# Side-chain changes in a minibinder against an Enterobacteriaceae cytoplasmic protein

The target is a cytoplasmic protein from Enterobacteriaceae, or possibly one domain of it.

Target sequence: MFKLTCITLDDGQHAVFLNGHCLASDDVSGHKFSLGEILERLSRLPGVQTEMVKWPVPPGDWEWFDVANAVFPTPGLWRREMTVSGMIARLQQHPLDALCTGTFWLADDFLSLDNTLDNETIEAAMALADECHDANIGFNWDHLQWAIEEAKK

Starting binder sequence: GRRQRPDYSAYLYLFEFENPDDPDDDFFIIVRVDADRTARGPRYGVLAFPLGRPSRERPHRVFPEVRRHLDREFGDERLLRPLDAAFRRAV

Predicted complex (target, then binder):
Amino acid sequence: MFKLTCITLDDGQHAVFLNGHCLASDDVSGHKFSLGEILERLSRLPGVQTEMVKWPVPPGDWEWFDVANAVFPTPGLWRREMTVSGMIARLQQHPLDALCTGTFWLADDFLSLDNTLDNETIEAAMALADECHDANIGFNWDHLQWAIEEAKK
Amino acid sequence: GRRQRPDYSAYLYLFEFENPDDPDDDFFIIVRVDADRTARGPRYGVLAFPLGRPSRERPHRVFPEVRRHLDREFGDERLLRPLDAAFRRAV
Repeated sequence: MFKLTCITLDDGQHAVFLNGHCLASDDVSGHKFSLGEILERLSRLPGVQTEMVKWPVPPGDWEWFDVANAVFPTPGLWRREMTVSGMIARLQQHPLDALCTGTFWLADDFLSLDNTLDNETIEAAMALADECHDANIGFNWDHLQWAIEEAKK
Repeated sequence: GRRQRPDYSAYLYLFEFENPDDPDDDFFIIVRVDADRTARGPRYGVLAFPLGRPSRERPHRVFPEVRRHLDREFGDERLLRPLDAAFRRAV
């Protein structure tokens, strides 16, 4: 059910992922556990499969998201990738002629519901809408209105 | 080289819940908190993963303890809404 992946780069840098979501890496501050402790504790649980992946250091400037995109078929999105460029990068993992469908909601959609919003409140509302949506219902105007009202509190 | 993000922090918490009557019913709740510093203060993103094979009710019974711990650790009410939302998505 769950796949716990440790990616180690050729220069010794490493990060741990759960179903493509980064749990811990060398490039973020504030973790409370070593990567070894995470692997040891979680590998004992039923339904957790562990794998170790070696990967080359990416050329140029990179983030662990770039490595995850190359390693995982459907990598988890970082919260900070709720931008047009982040969505483009995600879609580009698929053939350009692949069928897809969806809706996009931009700052102007939020402003159409409440034209007094500043950019920081819009960003908070976008994050709430994304983090709190019900996959069986999805995004709609009522959900966006709820997220705006919650972000204002 | 690896791109730096100076206004960004991430935190990982591992909450272990044991069942003394059934050691095979142990489980974890993993919480990752991402924080961006903005002009209005920190903005939080939260991912939560209950791992193991608990009964459906157990995560709900222990979540108030997880919530209370993280509220105390950060001391910032802005964490609570993303945290509650992440928990609803996970269970």

All structures and outcomes here are computed predictions, and none has been checked by experiment.

## Design 1: D36E

Changing the binder's D36 to glutamate is computed to be favorable relative to the starting design. D36 sits in the second strand and forms a salt bridge with target R79. Glutamate keeps the charge on a side chain one methylene longer, yet it finds no steady partner on the target.

Elsewhere, binder L12 gains a contact with target H31, and binder R40 loses its salt bridge to target E120. These contacts don't readily explain the gain, though they suggest that neither salt bridge is essential. The D36E variant becomes the current lead.

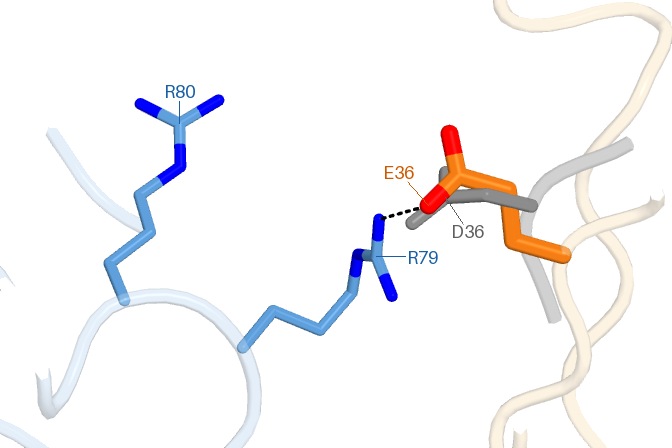
D36E near target R79 and R80, with the old side chain in gray, the new one in orange and the target's residues in blue. Here and below, any dashes link polar atoms that lie close in one sampled model; the text counts only contacts that most of the models share.

## Design 2: G1S

With G1S at the binder's N-terminus, predicted binding is essentially unchanged. G1 makes backbone hydrogen bonds with target G60 and W62. Serine keeps these and adds a hydrogen bond to target D61. The backbone pairing is probably what matters, since both residues supply it, and a new polar contact at a chain end may do little more than replace water. The current lead keeps G1.

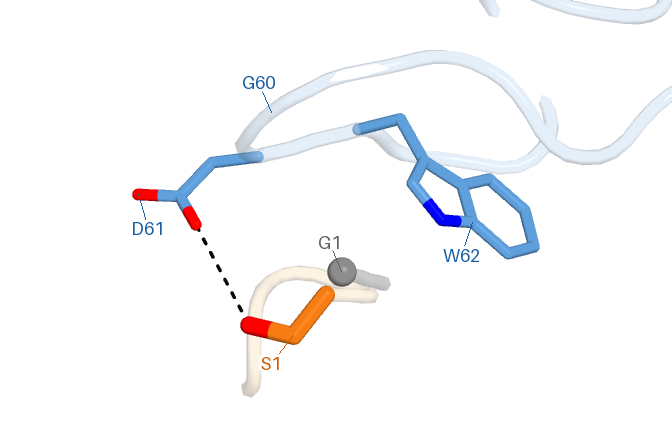
G1S alongside target G60, D61 and W62.

## Design 3: R32M

R32M, in the binder's second strand, ranks far lower than the current lead. Arginine lies against target C22 and L23 and donates a hydrogen bond to the backbone of L23. Methionine retains only the nonpolar contact with L23.

Other contacts shift both ways: binder R3 gains a salt bridge to target D66, for example, while binder R2 loses one to target D26. A likely reading is that the guanidinium group of R32 fastens the binder to the target's strand, which a side chain with no hydrogen-bond donor cannot do. R32 stays.

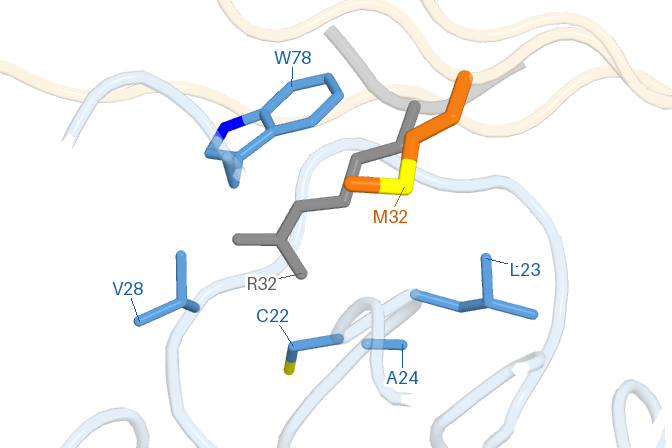
R32M with target C22, L23, A24, V28 and W78.

## Design 4: R53N

The loop change R53N is predicted to be neutral. Binder R53 rests against target P46, while the shorter asparagine makes no lasting contact with the target. Losing this contact costs nothing evident, so it appears to be peripheral. The change is not carried forward.

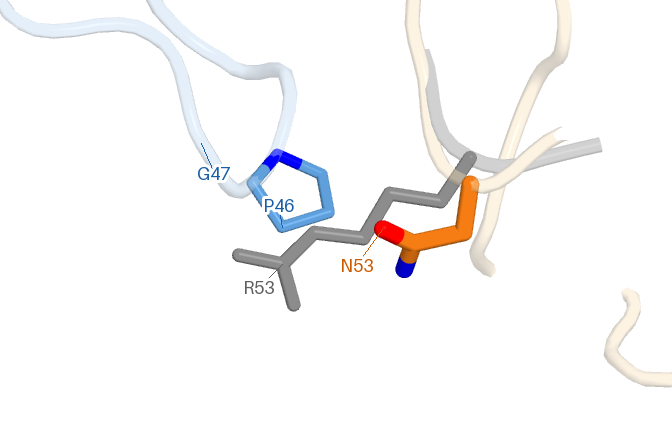
R53N beside target P46 and G47.

## Design 5: R43V

R43V, in the binder's third strand, ranks about level with the current lead. Arginine only grazes target E123, and valine is similarly marginal against target R79 and A124. Binder Y8 picks up target V28, while binder L12, F28 and L51 lose touch with target H31, L42 and L18, respectively. Valine generally suits strands, but neither side chain seems engaged enough here to matter. The current lead is unchanged.

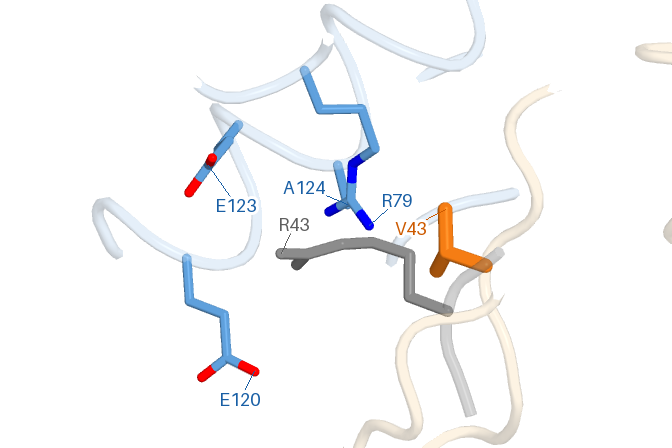
R43V with target R79, E120, E123 and A124.

## Design 6: L12Y and R53N

Combining L12Y with R53N is predicted to be strongly deleterious. In the current lead, binder L12 projects from the first strand toward target L23, H31 and I38, and binder R53 touches target P46. The variant cannot be placed reliably on the target, so its contacts are unknown.

R53N alone is neutral on the same background, which points to L12Y as the likely cause. Tyrosine's rigid ring and polar hydroxyl may fit poorly in a largely nonpolar site that accommodates leucine. Neither change is kept.

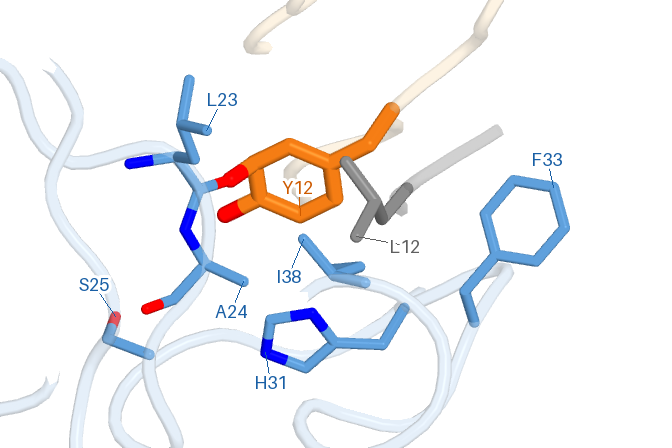
L12Y among target residues including L23, H31, F33 and I38.

## Design 7: R3W

R3W, in the binder's N-terminal loop, is inferior by the score. R3 pairs its backbone with target W62, while its side chain lies along target E63 and forms a salt bridge with it. Tryptophan preserves the backbone bond and the contact with E63 but has no charge to offer.

The salt bridge from binder R5 to target E63 also goes, as do contacts from binder L12 to target H31 and binder L47 to target W78. Leaving E63 without a positive partner plausibly costs more than the large ring returns. The current lead retains R3.

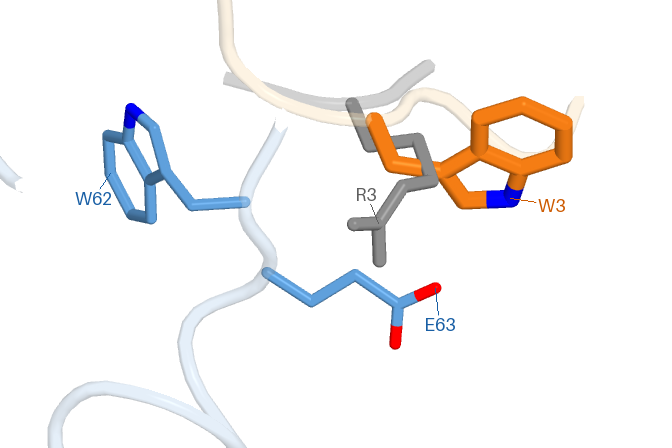
R3W near target W62 and E63, with the old binder laid onto the new pose.

## Design 8: R3F and D34W

Predicted binding is greatly reduced when R3F and D34W are made together. Beforehand, binder R3 forms its salt bridge with target E63, and binder D34, in the second strand, touches target W78. No trustworthy arrangement of the complex emerges afterward.

Phenylalanine removes the charge at position 3, as tryptophan does, and D34W adds considerable bulk beside a target tryptophan. Either could contribute, and this design cannot separate them. Both are dropped.

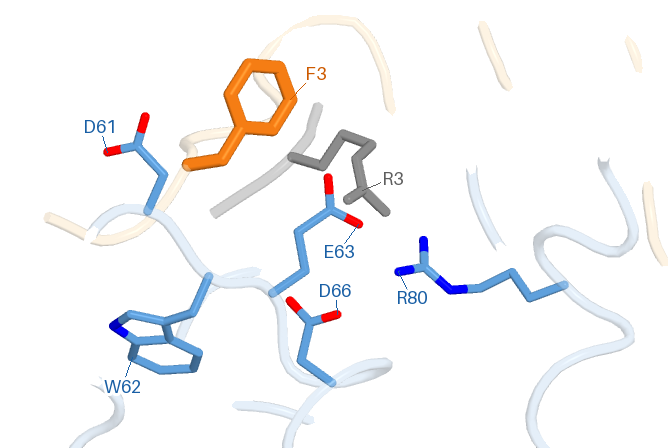
R3F with target D61, W62, E63, D66 and R80.

## Design 9: R2M and F28M

The pair R2M and F28M ranks higher than the current lead. In the binder's N-terminal loop, R2 hydrogen-bonds to target Q13, forms salt bridges with target D26 and D27, and lies against D27 and W62. Methionine gives up the polar interactions but stays against the same D27 and W62. In the second strand, binder M28 covers target L42 and L45 just as F28 does.

Binder A10 gains a backbone hydrogen bond with target H31, and binder L14 reaches target R41. Binder R5 loses its salt bridge to target E63, and binder L12 and F49 lose contact with target H31 and L23, respectively.

Methionine may supply the useful packing at position 2 without the cost of desolvating a charge, or its flexibility may suit the target leucines at position 28. Neither change is tried alone, so the credit belongs to the pair. Both join D36E in the current lead.

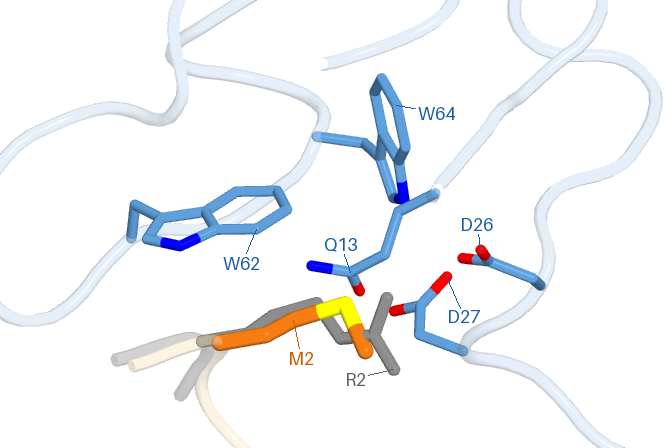
R2M surrounded by target Q13, D26, D27, W62 and W64.

## Design 10: A10L

A10L, in the binder's first strand, is computed to be unfavorable. Alanine touches target V28 and makes backbone hydrogen bonds with target S29 and H31. Leucine still touches V28, but those bonds disappear, along with the one from binder R32 to the backbone of target L23.

New contacts from binder G1 to target D61 and from binder R5 to target D27 and V28 apparently do not compensate. The larger side chain probably holds the backbones too far apart to pair. A10 is retained.

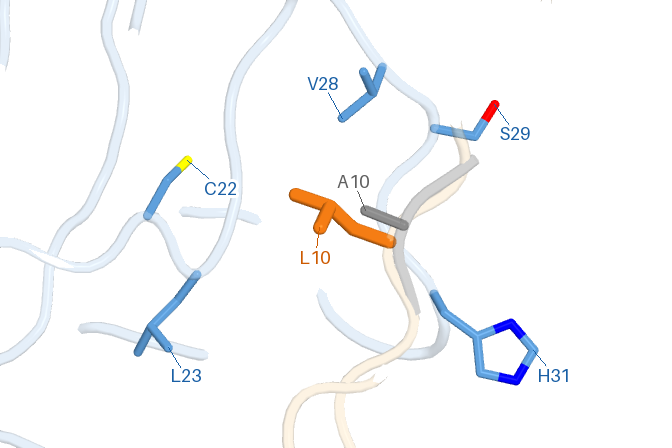
A10L with target C22, L23, V28, S29 and H31.

## Design 11: L12M

With L12M, predicted binding is reduced. In the current lead, this first-strand leucine contacts target L23 and I38. Methionine keeps I38 but trades L23 for target F33, while binder F49 picks up the contact with L23.

Hydrophobicity alone therefore seems insufficient. Taken with the design containing L12Y, this suggests that the site prefers leucine's compact, branched shape to either a flexible chain or a ring. The change is discarded.

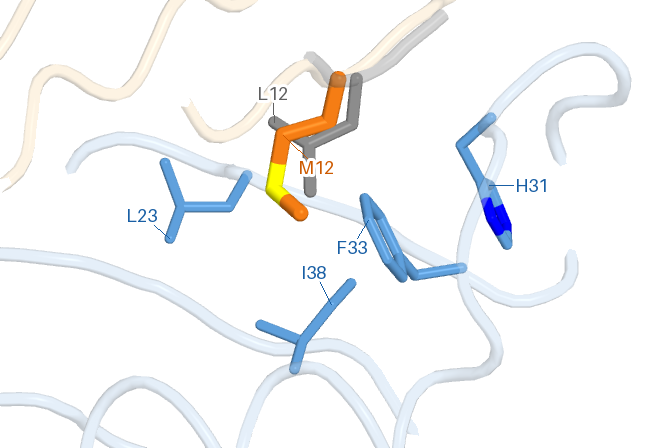
L12M next to target L23, H31, F33 and I38.

## Design 12: P82R

P82R, in the binder's second helix, is about equivalent by the score. Proline sits against target C132, whereas arginine only brushes target E131. The neighboring binder R81 loses target C132 and W146, and binder L14 loses target R41. In exchange, binder R43 forms a salt bridge with target E123 and binder L51 reaches target V48. The gains and losses may simply cancel, and the current lead keeps P82.

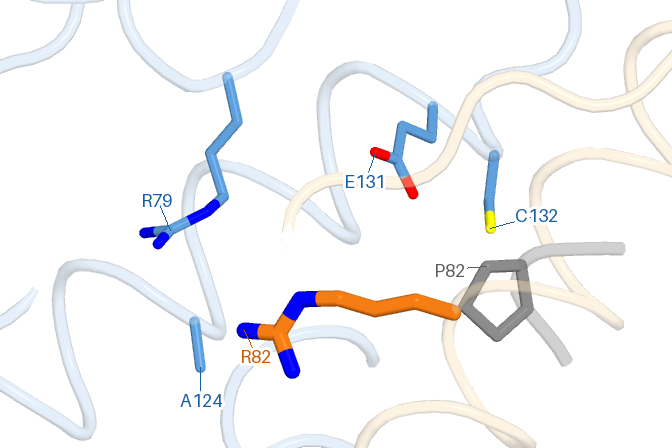
P82R with target R79, A124, E131 and C132.

## Design 13: I30K and R89W

The design carrying I30K and R89W ranks far lower. In the current lead, I30 in the binder's second strand contacts target L42, and R89 in its second helix hydrogen-bonds to the backbone of target E131. The variant's position on the target is too uncertain to read contacts from.

Lysine would bring a charge to a nonpolar patch, and tryptophan is unlikely to reproduce arginine's reach to a backbone carbonyl. Both are plausible liabilities, but neither is isolated. The current lead stands.

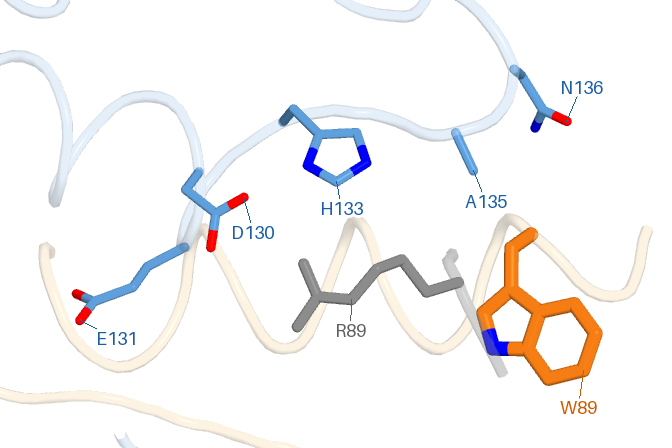
R89W near target D130, E131, H133, A135 and N136, with the variant laid onto the earlier design's pose.

## Design 14: G1D and I30L

Together, G1D and I30L are computed to be highly unfavorable. In the current lead, binder G1 pairs with the backbone of target G60 and W62, and binder I30 meets target L42. The variant yields no dependable model of the complex.

Aspartate at position 1 might be repelled by target D61, a problem that the tolerated, uncharged serine would not have. Leucine at position 30 moves the side chain's branch point and could upset the strand or its packing. The blame cannot be assigned, and neither change is adopted.

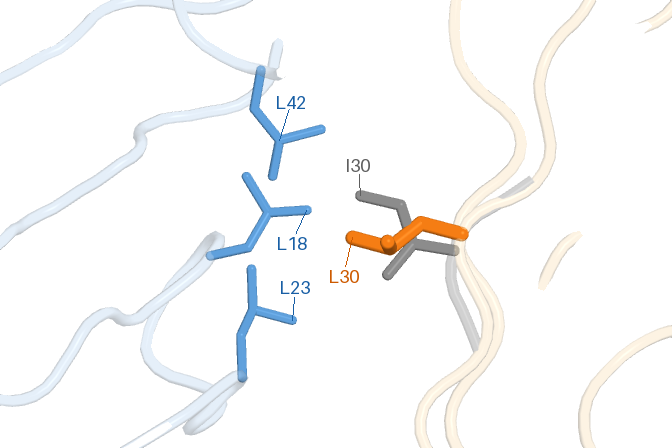
I30L with target L18, L23 and L42.

## Design 15: R5W and R32W

R5W with R32W is far inferior by the score. Before the change, R5 in the binder's N-terminal loop sits near the like-charged target R79, and binder R32 lies against target C22 and L23 and hydrogen-bonds to their backbone. How the variant would sit on the target is unresolved.

Removing a repulsion at position 5 could help in principle, but tryptophan at position 32 is a poor mimic of arginine. The result agrees with R32M, although a contribution from R5W cannot be excluded. Both arginines remain.

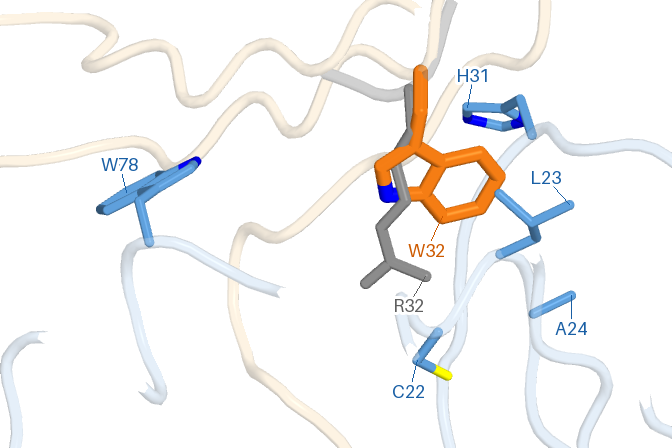
R32W with target C22, L23, A24, H31 and W78.

## Design 16: P50V

P50V, in the binder's third strand, is predicted to be beneficial. Proline and valine each make only glancing contact with target F2, so the differences lie elsewhere. The flanking binder residues F49 and L51 gain target L23 and V48, respectively, and binder M2 gains target W64. Binder A10 loses its backbone bond to target H31, and binder L14 and R81 lose target R41 and C132.

Proline lacks a backbone NH and tends to distort strands, while valine favors them. A more regular strand may present the hydrophobic neighbors better. P50V is added to the current lead.

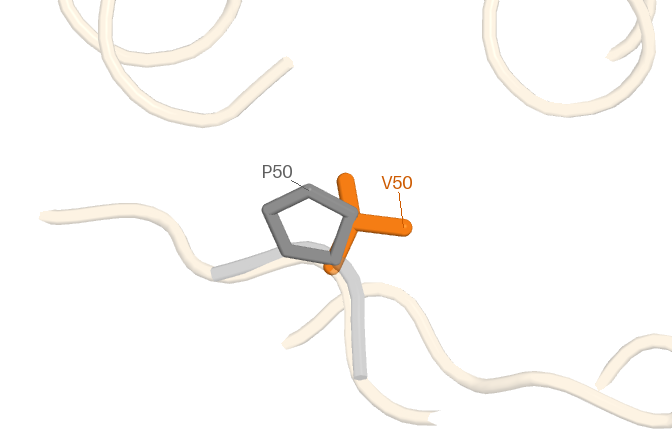
P50V in close-up, with no target residue near enough to be drawn.

## The design with R2M, F28M, D36E and P50V

Design 16 is the best overall. It ranks far higher than the starting design, and its interface is predicted with confidence.

Final binder sequence: GMRQRPDYSAYLYLFEFENPDDPDDDFMIIVRVDAERTARGPRYGVLAFVLGRPSRERPHRVFPEVRRHLDREFGDERLLRPLDAAFRRAV

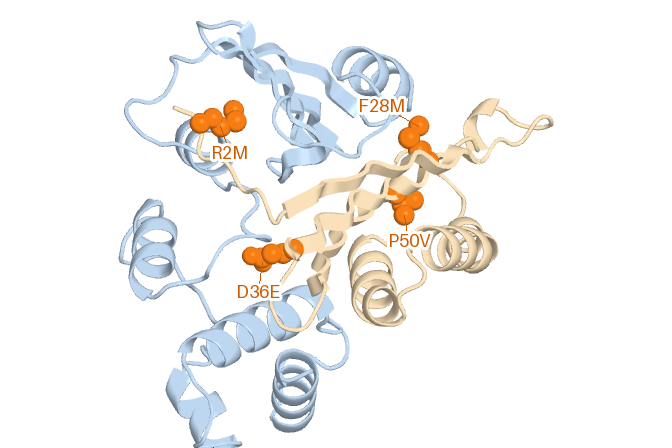
The whole final complex, with the target in pale blue, the binder in pale orange and the side chains changed by R2M, F28M, D36E and P50V as orange spheres.

## What the predictions favor against this target

The predictions favor a sheet that lays nonpolar side chains over target F2, L18, L23, F33, I38, L42 and L45. Binder L12, L14, M28, I30, F49 and L51 provide that surface. Leucine is preferred at position 12, and valine over proline at position 50. Isoleucine is the cautious choice at position 30, although its replacements appear only in paired changes.

Hydrogen bonds to the target's backbone also appear important. The models favor arginine at binder position 32 for target C22 and L23, a small residue at position 10, and an N-terminus that pairs with target G60 and W62. In that binder segment, glycine or serine serves at position 1, methionine fits at position 2, and arginine at position 3 complements target E63. Other charged contacts seem more dispensable: binder E36 outranks D36 without its salt bridge, and positions 43 and 53 tolerate the uncharged replacements tried.

The predictions argue against aromatic residues at binder positions 3 and 12, extra bulk at position 10, and replacing R32. More tentatively, they also disfavor a negative charge at position 1, a positive charge at position 30, and tryptophan at positions 34 and 89.